Side-chain requirements of a minibinder for an archaeal EVE domain protein

A surface that combines acidic and nonpolar groups poses a chemical problem for a binder: covering hydrocarbon is favorable, whereas stripping water from a carboxylate is costly unless a polar partner takes its place. The site examined here, on the EVE domain-containing protein of a Candidatus Bathyarchaeota archaeon, was such a surface.

Target sequence: MLINETPGYILRISHDDWVQQIFELNKYYSGILRHWRIGTPILLAKKTEVGDSFLGYGITDKVEMLWEMTPEEEHYCKENSWRCAITFKPLIRFQKPLPIKETFLVSDKRKGSFLHGAMLTEDQVDTILEQAEAQET

Starting sequence of the 72-residue minibinder: VRAVRSRAERERAERERILRLVRRLIEEALESGALTLRTFRFLRRQRRRARRGFPILSEEEVVARFNRFIAQ

Co-folded model of the target and the binder:
């Protein structure tokens, strides 16, 4: 039963150019229009040289729809087919990418792009964070 | 007194204080640039224990360990 849990989600980063933007601004522009509750754990994933990997972890602090953005930001989102902006507080970048194949998700039926927007239980998030911390030493 | 009438009510109140403390400490570490994955995992664990009814550290113990992590 999940009454006491806050579900987390995986959000993928599709282009190298956006990695720096996300971690500099603490903001992810999402093509997925979902009910993003404040306080939601997000694991950020991206294909890297060592395979599909988690790059970081954040907690949602603010979600802005297109009409809540400045006209410049709204235009930027429309050019990229993004539908909202998620601001994190905090957003923590892992010192080393954590290959997803090294986690319990290696046996998950959802692979690659199918993990985008996938839900994780609070225990699953904890397991991934524990692995990420362990590889930093 | 109704506010302190039962052990269960006092314990729920202490858990709520821990939740607020953890939020404040995350914010303080973030503002100072000291929020590492290790520190965050400690604070997240205290928050989860408080919400799930597991044994929790006192507020003083949480702050003491937080300060130890920050000093490193």
């Amino acid at each position: 039963m999940l009454i006491n849990e806050t579900p987390g989600y995986i959000l993928r980063i599709s282009h190298d150019d956006w990695v720096q933007q996300i971690f500099e601004l603490n903001k992810y522009y999402s093509g997925i229009l979902r009910h993003w509750r404040i306080g939601t754990p997000i694991l950020l994933a991206k294909k890297t040289e060592v395979g599909d990997s988690f790059l970081g972890y954040g907690i949602t602090d603010k979600v802005e729809m297109l009409w809540e953005m400045t006209p410049e930001e709204e235009h930027y989102c429309k050019e990229n087919s993004w539908r909202c902006a998620i601001t994190f507080k905090p957003l923590i970048r892992f010192q080393k990418p954590l290959p997803i194949k090294e986690t319990f998700l290696v046996s998950d039926k959802r692979k690659g792009s199918f993990l985008h927007g996938a839900m994780l239980t609070e225990d699953q998030v904890d397991t991934i964070l524990e692995q990420a911390e362990a590889q930093e030493t | 007194v109704r506010a302190v009438r039962s052990r269960a009510e006092r314990e729920r109140a202490e858990r709520e204080r821990i939740l607020r403390l953890v939020r404040r400490l995350i914010e303080e570490a973030l503002e100072s640039g000291a929020l590492t994955l290790r520190t965050f995992r400690f604070l997240r664990r205290q928050r989860r224990r408080a919400r799930r009814g597991f044994p929790i550290l006192s507020e003083e113990e949480v702050v003491a360990r937080f300060n130890r992590f920050i000093a490193q």

All structures and binding outcomes described here were predicted computationally, and none was measured. Each mutant carried replacements in the binder and was compared with the baseline, the best design up to that point.

1. Replacing Arg38 with Tyr in helix 2 gave a mutant that underperformed in silico. A positive charge was exchanged for an aromatic ring, but neither design could be placed reliably on the target, so no contact explained the result. The starting design remained the baseline.

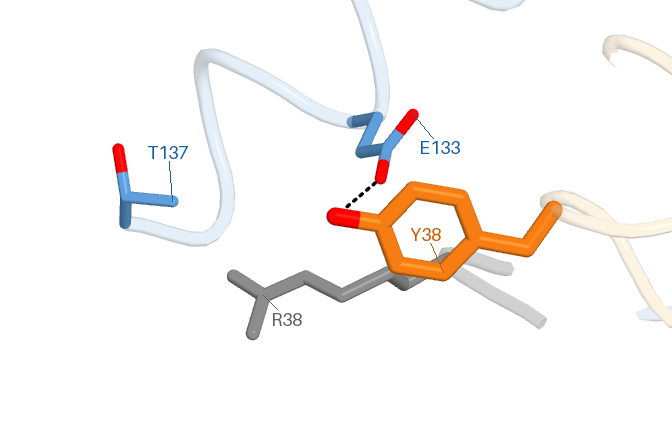
Arg38 to Tyr near target Glu133 and Thr137, with the old side chain in gray, the new one in orange and target residues in blue. These views use one predicted model apiece and draw its polar contacts as dashes; the text goes by what most predictions agree on, which may be fewer bonds.

2. Leu30 to Pro in helix 1, together with Leu37 to Phe in helix 2, was predicted to weaken binding and was discarded. The binding geometry stayed uncertain. Proline lacks the amide hydrogen that sustains a helix and may have disturbed the fold, although its effect was not isolated.

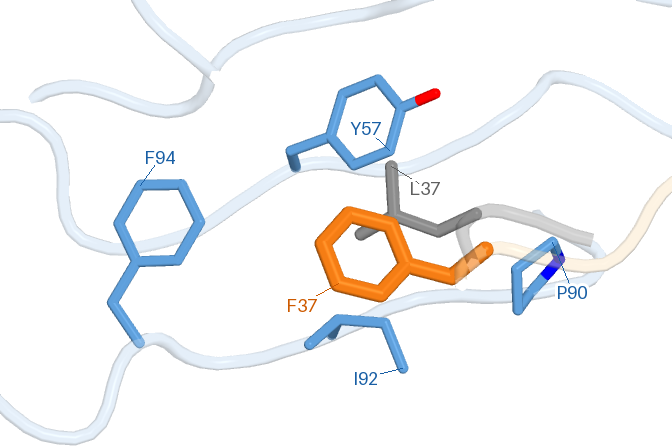
Leu37 to Phe near target Tyr57, Pro90, Ile92 and Phe94, with the old binder superposed on the new pose.

3. The mutant carrying Arg44 to Asn and Arg48 to Glu underperformed the baseline in silico. Both replacements made helix 2 less positive, which could disfavor an acidic surface, but there was no dependable model of the complex to confirm this. Neither was kept.

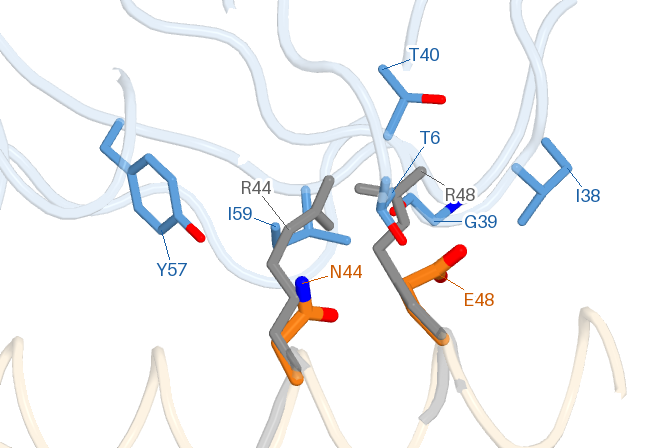
Arg44 to Asn and Arg48 to Glu near target Thr6, Ile38, Tyr57 and Ile59, with the old binder superposed on the new pose.

4. With Arg51 to Gly in helix 2 and Asn67 to Arg in helix 3, the binder was predicted to bind more tightly, and this mutant became the baseline. A credible complex now emerged, yet neither new residue touched the target consistently. The benefit was presumably indirect and could not be assigned to either replacement.

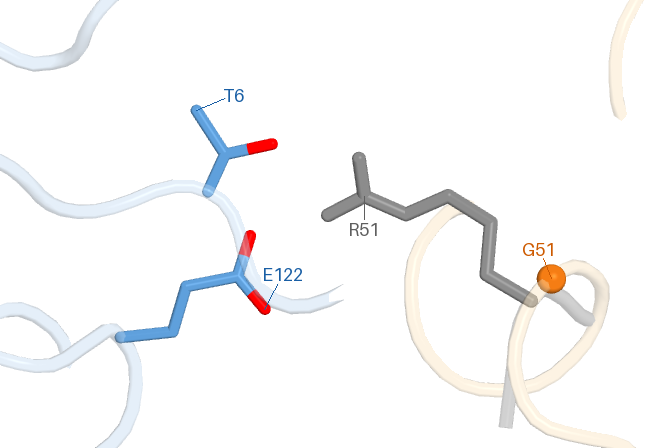
Arg51 to Gly, shown with target Thr6 and Glu122.

5. Phe40 to Ile and Arg41 to Ile, both in helix 2, left predicted binding about the same, so the baseline stood. Phe40 had rested against target Tyr57, Ile59, Pro90 and Ile92, whereas Ile40 reached only Tyr57 and Ile92. Ile41 preserved the arginine's packing against target Leu129, Glu130 and Glu133 but lacked its salt bridge to Glu133. The replacements could have been individually neutral or mutually offsetting.

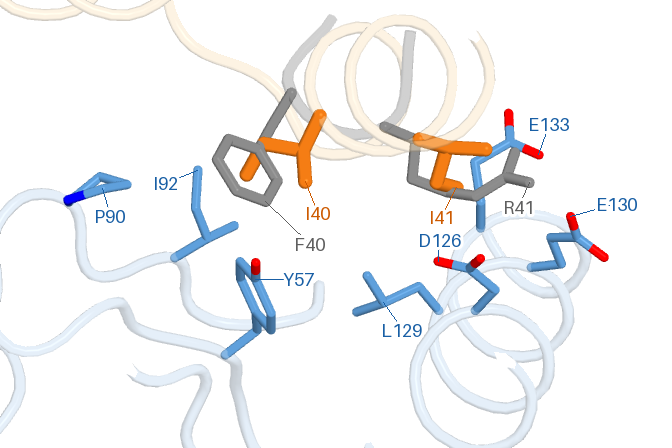
Phe40 to Ile and Arg41 to Ile with target Tyr57, Pro90, Ile92, Leu129, Glu130 and Glu133.

6. Arg41 to Ile alone outperformed the baseline in silico and was carried forward. Isoleucine again lay against target Leu129, Glu130 and Glu133, and while the bridge to Glu133 disappeared, binder Arg45 gained one to Glu130. A compact nonpolar group apparently suited the leucine and the methylene groups of the glutamates better than arginine did. By comparison, Phe40 to Ile had evidently cancelled this gain in the preceding mutant.

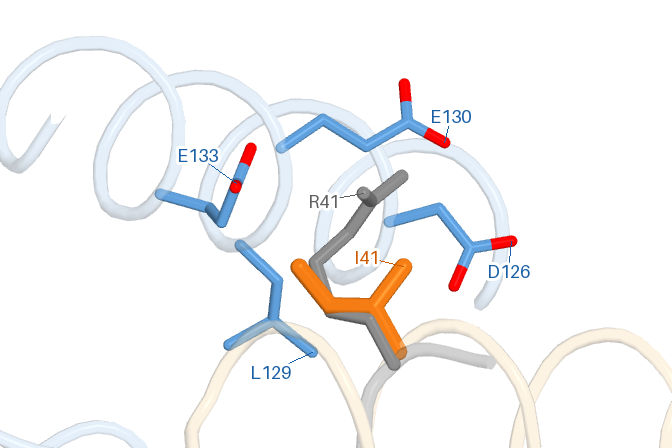
Arg41 to Ile beside target Asp126, Leu129, Glu130 and Glu133.

7. Combining Leu37 to Asp with Arg52 to Phe in helix 2 made no appreciable difference in silico, and the pair was not retained. Leu37 had contacted target Phe94, Ala132 and Glu133, while Asp37 met Pro90 instead. Phe52 found no stable partner in place of the salt bridge to target Glu5. Because the binder docked differently, this did not show that the baseline interface tolerated either replacement.

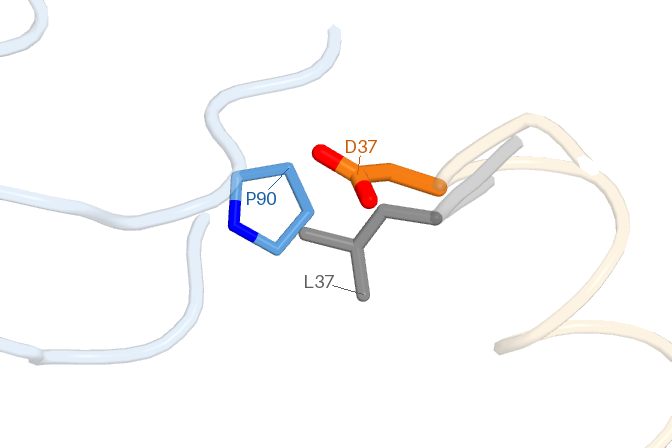
Leu37 to Asp near target Pro90, with the old binder superposed on the new pose.

8. The Phe40 to Gln mutant was predicted to bind far more weakly and was rejected. Without the ring that had covered target Tyr57, Ile59, Pro90 and Ile92, the binder no longer had a well-defined placement. A flexible polar amide was probably a poor match for this largely hydrophobic patch.

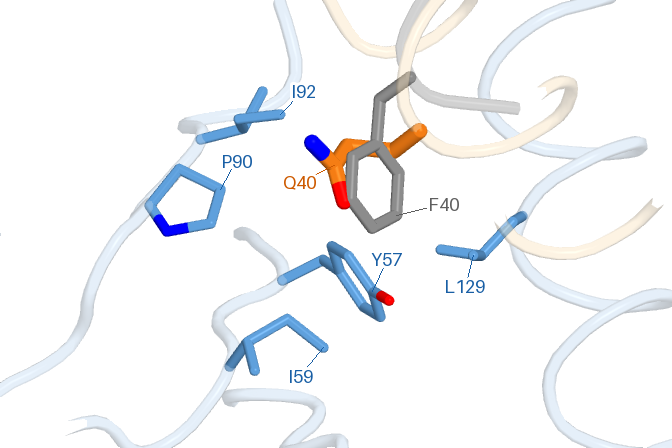
Phe40 to Gln with target Tyr57, Ile59, Pro90, Ile92 and Leu129.

9. Leu35 to Phe, in the loop before helix 2, and Arg52 to Lys together underperformed by a wide margin in silico. Phe35 touched target Pro90 and Ile92 as leucine had, and Lys52 stayed against target Glu5 without the former salt bridge. Awkward bulk in the loop or poorer charge pairing might have contributed, though these modest contact changes hardly explained so large a loss. The baseline was unchanged.

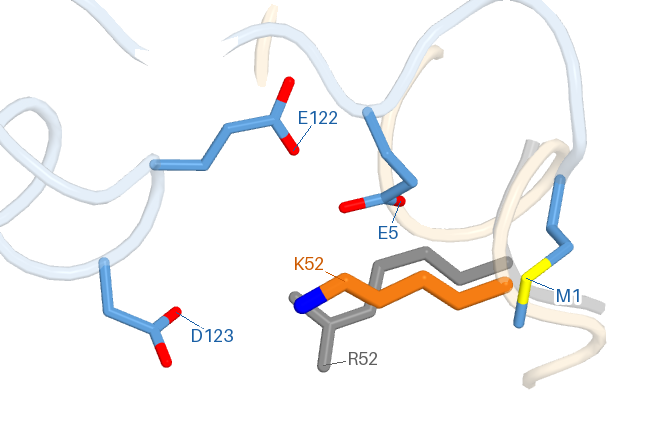
Arg52 to Lys near target Met1, Glu5, Glu122 and Asp123.

10. Weaker binding was predicted for Arg38 to Ser paired with the reversion Gly51 to Arg, and both were dropped. Ser38 maintained contact with target Glu133 and added a hydrogen bond to it, while Arg51, like glycine, had no lasting partner. Binder Arg52 gained a bridge to target Glu122, and binder Phe40 lost touch with target Ile59. New polar contacts thus did not guarantee improvement.

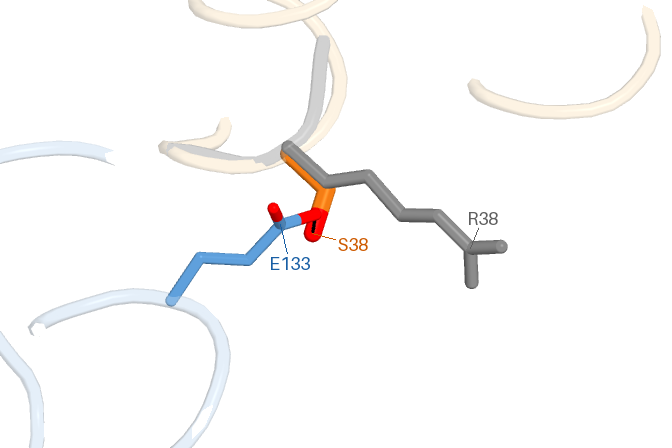
Arg38 to Ser beside target Glu133.

11. Leu37 to His underperformed severely in silico and was not kept. Leucine's contacts with target Phe94 and Ala132 gave way to contacts with Tyr57 and Leu129, including a hydrogen bond to Tyr57, while Glu133 remained a neighbor. Binder Arg44 also lost its hydrogen bond to the backbone of target Glu122. In this binding mode, the polar ring seemingly could not compensate for the lost aliphatic packing.

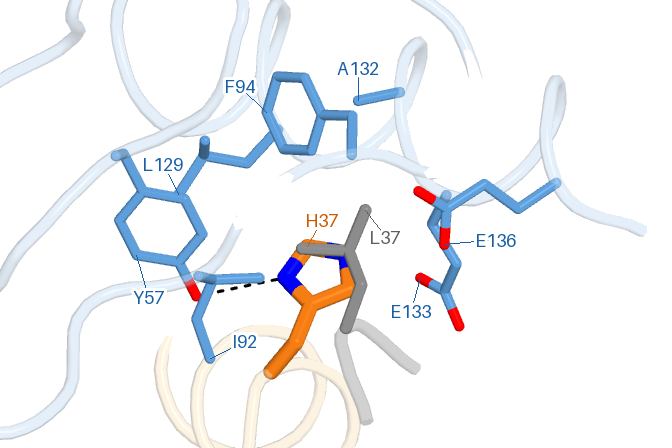
Leu37 to His among target Tyr57, Phe94, Leu129, Ala132 and Glu133.

12. A mutant with Phe40 to Tyr and Arg45 to Lys in helix 2 was predicted to bind more tightly and became the baseline. Tyr40 kept a ring against target Tyr57, Pro90 and Ile92, relinquished Ile59, and formed a hydrogen bond with Tyr57. Lys45 lost the bridge to target Glu130 and made no persistent contact. Adding a hydrogen bond while preserving aromatic packing was a plausible source of the gain, but neither replacement was tested alone.

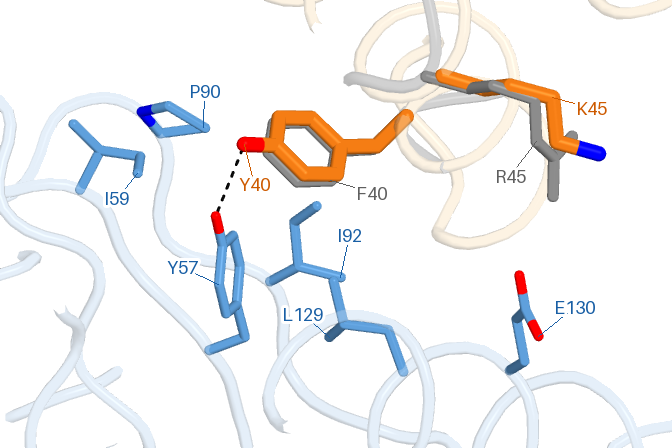
Phe40 to Tyr and Arg45 to Lys with target Tyr57, Ile59, Pro90, Ile92 and Glu130.

13. Ile41 to Phe with Arg47 to Met, also in helix 2, gave much weaker predicted binding and was set aside. Phe41 retained target Leu129 and Glu130 but touched Asp126 instead of Glu133, and Met47 lacked the arginine's glancing contact with target Glu122. Binder Arg44 lost its hydrogen bond to the Glu122 backbone. The larger ring may have shifted the helix, although the lost charge could also have mattered.

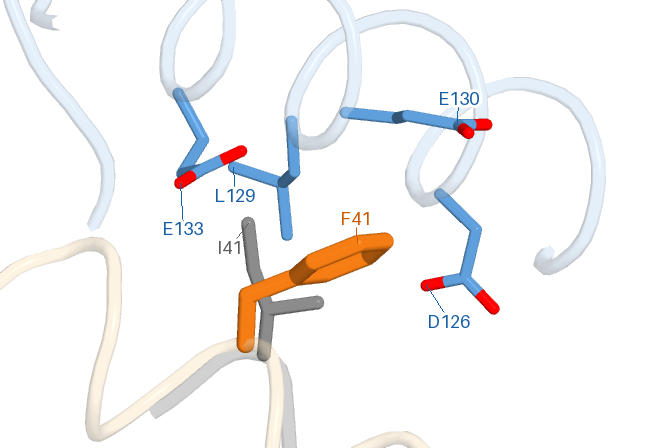
Ile41 to Phe beside target Asp126, Leu129, Glu130 and Glu133.

14. When Tyr40 to Val accompanied Arg48 to Lys, the mutant greatly underperformed in silico, and the baseline held. Val40 lost both the hydrogen bond to target Tyr57 and the contact with Pro90. Arg48 had formed salt bridges with target Glu5, Glu122, Asp123 and Asp126, whereas lysine bridged only the aspartates. Either deficit might have been responsible, and a new bridge from binder Arg47 to target Glu122 did not make up for them.

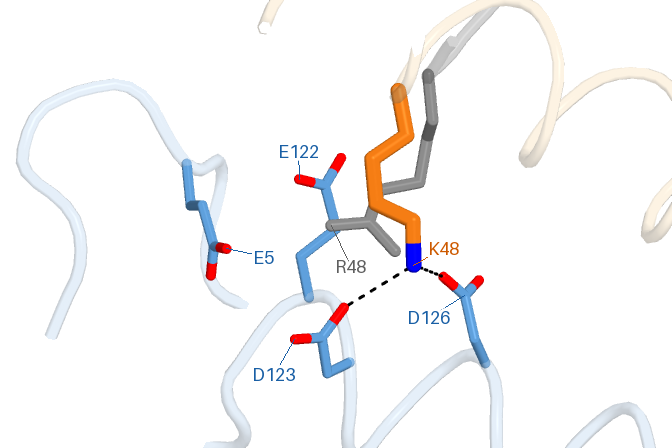
Arg48 to Lys among target Glu5, Glu122, Asp123 and Asp126.

15. The mutant bearing Ala8 to Gly in helix 1 and Tyr40 to Ile was predicted to bind far more weakly and was discarded. Ile40 touched target Tyr57 and Ile92 but lacked the hydrogen bond and the Pro90 contact. This agreed with the earlier cost of isoleucine there, although Gly8, which like alanine lay off the interface, might also have destabilized its helix.

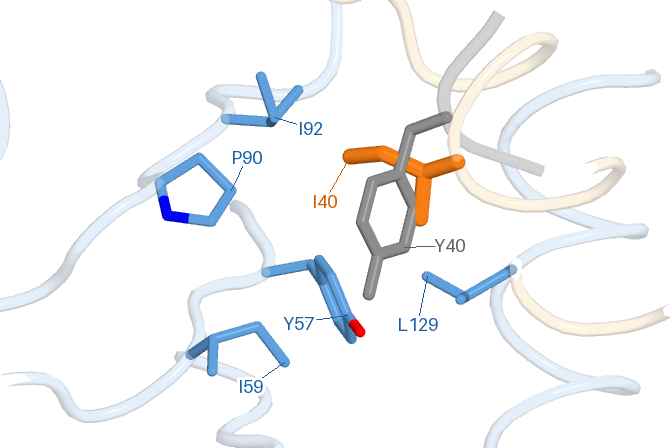
Tyr40 to Ile with target Tyr57, Ile59, Pro90, Ile92 and Leu129.

16. Arg23 to Ala in helix 1 and Val63 to Thr in helix 3 roughly matched the baseline in silico and were not adopted. Neither position engaged the target steadily before or after replacement, consistent with the neutral result.

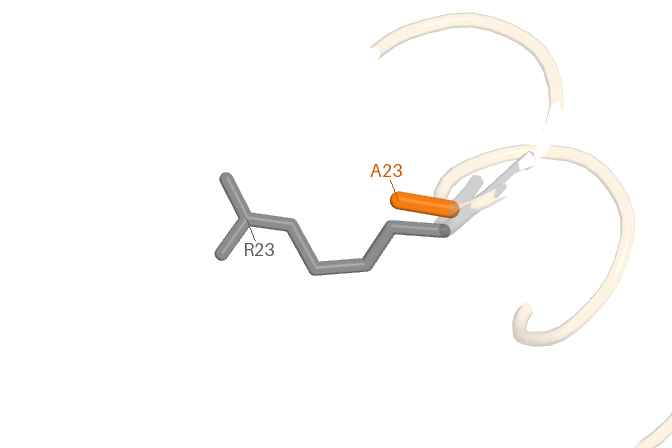
Arg23 to Ala, with no target residue near enough to be drawn.

17. For Arg48 to Tyr, the prediction was much weaker binding, so arginine stayed. Tyrosine merely leaned on target Glu122, forfeiting the salt bridges to Glu5, Glu122, Asp123 and Asp126. Binder Arg44 lost its backbone hydrogen bond, and binder Arg52 switched its bridge from target Asp123 to Glu122. A neutral ring apparently could not substitute for a cation amid these carboxylates.

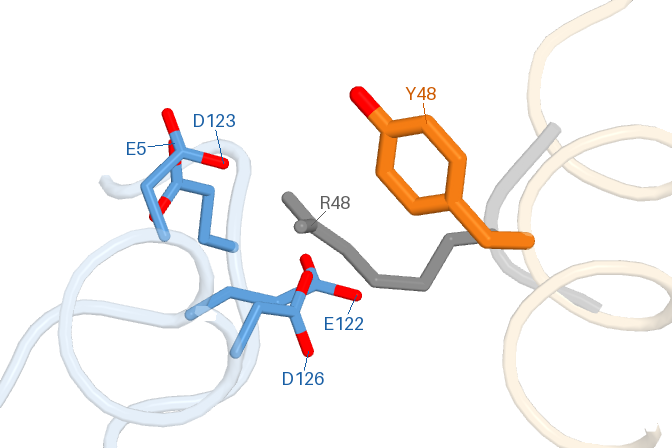
Arg48 to Tyr among target Glu5, Glu122, Asp123 and Asp126.

18. Arg38 to Asn combined with Tyr40 to Met underperformed heavily in silico and was rejected. Asn38 still touched target Glu133 but lacked the salt bridge that arginine made in this baseline. Met40 reached target Tyr57, Pro90 and Ile92 without the hydrogen bond. Keeping the same neighbors seemed insufficient once charge, ring and hydroxyl were gone, though their contributions were not separated.

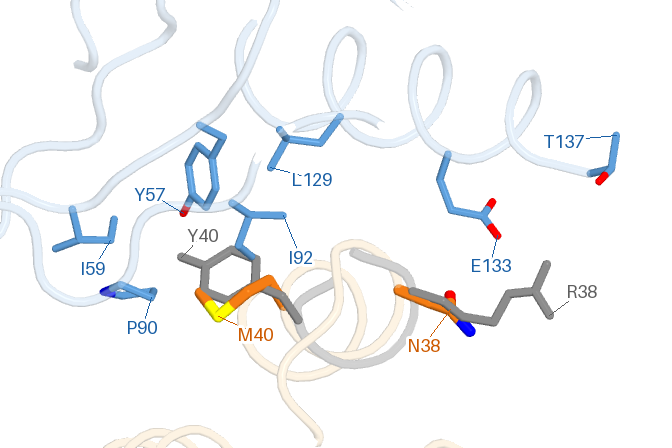
Arg38 to Asn and Tyr40 to Met with target Tyr57, Pro90, Ile92 and Glu133.

The best design overall was mutant 12, which had accumulated Arg51 to Gly, Asn67 to Arg, Arg41 to Ile, Phe40 to Tyr and Arg45 to Lys. It was predicted to bind far more tightly than the starting design, although its interface was modelled with only moderate confidence.

Final sequence: VRAVRSRAERERAERERILRLVRRLIEEALESGALTLRTYIFLRKQRRRAGRGFPILSEEEVVARFRRFIAQ

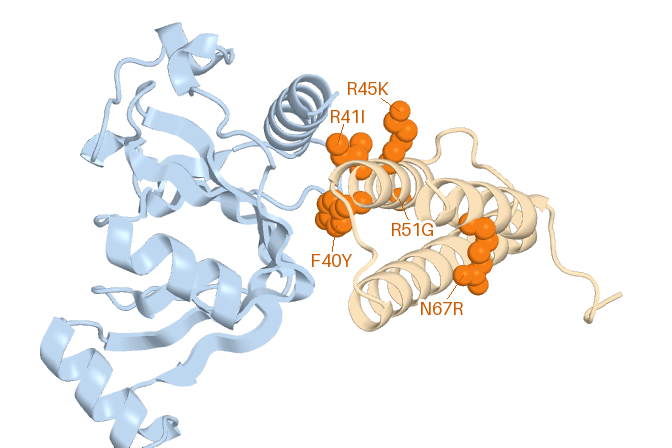
The final complex, with the target in pale blue, the binder in pale orange and side chains differing from the start as orange spheres.

Taken together, the predictions favored an interface carried by binder helix 2, with nonpolar packing toward one end and positive charge toward the other. Position 40 was best served by an aromatic ring over target Tyr57, Pro90 and Ile92, with tyrosine also supplying a hydrogen bond. Aliphatic side chains were favored around it: Leu37 against target Ile92, Phe94, Ala132 and Glu133, and Ile41 against target Leu129, Glu130 and Glu133. Binder Leu30 and Leu35 extended this surface around target Pro90, though neither was varied alone.

At the acidic cluster of target Glu5, Glu122, Asp123 and Asp126, the predictions most clearly favored arginine at binder position 48. It was flanked by Arg44, which engaged target Asp126 and the Glu122 backbone, and Arg52, which paired with target Asp123. At the other end, binder Arg38 bridged to target Glu133. The predictions disfavored polar replacements such as His37 and Gln40 in the hydrophobic region, and a neutral ring at position 48. On the less direct evidence of paired replacements, they also argued against nonaromatic residues at 40, greater bulk at 35 or 41, and lysine in place of arginine at 48 or 52.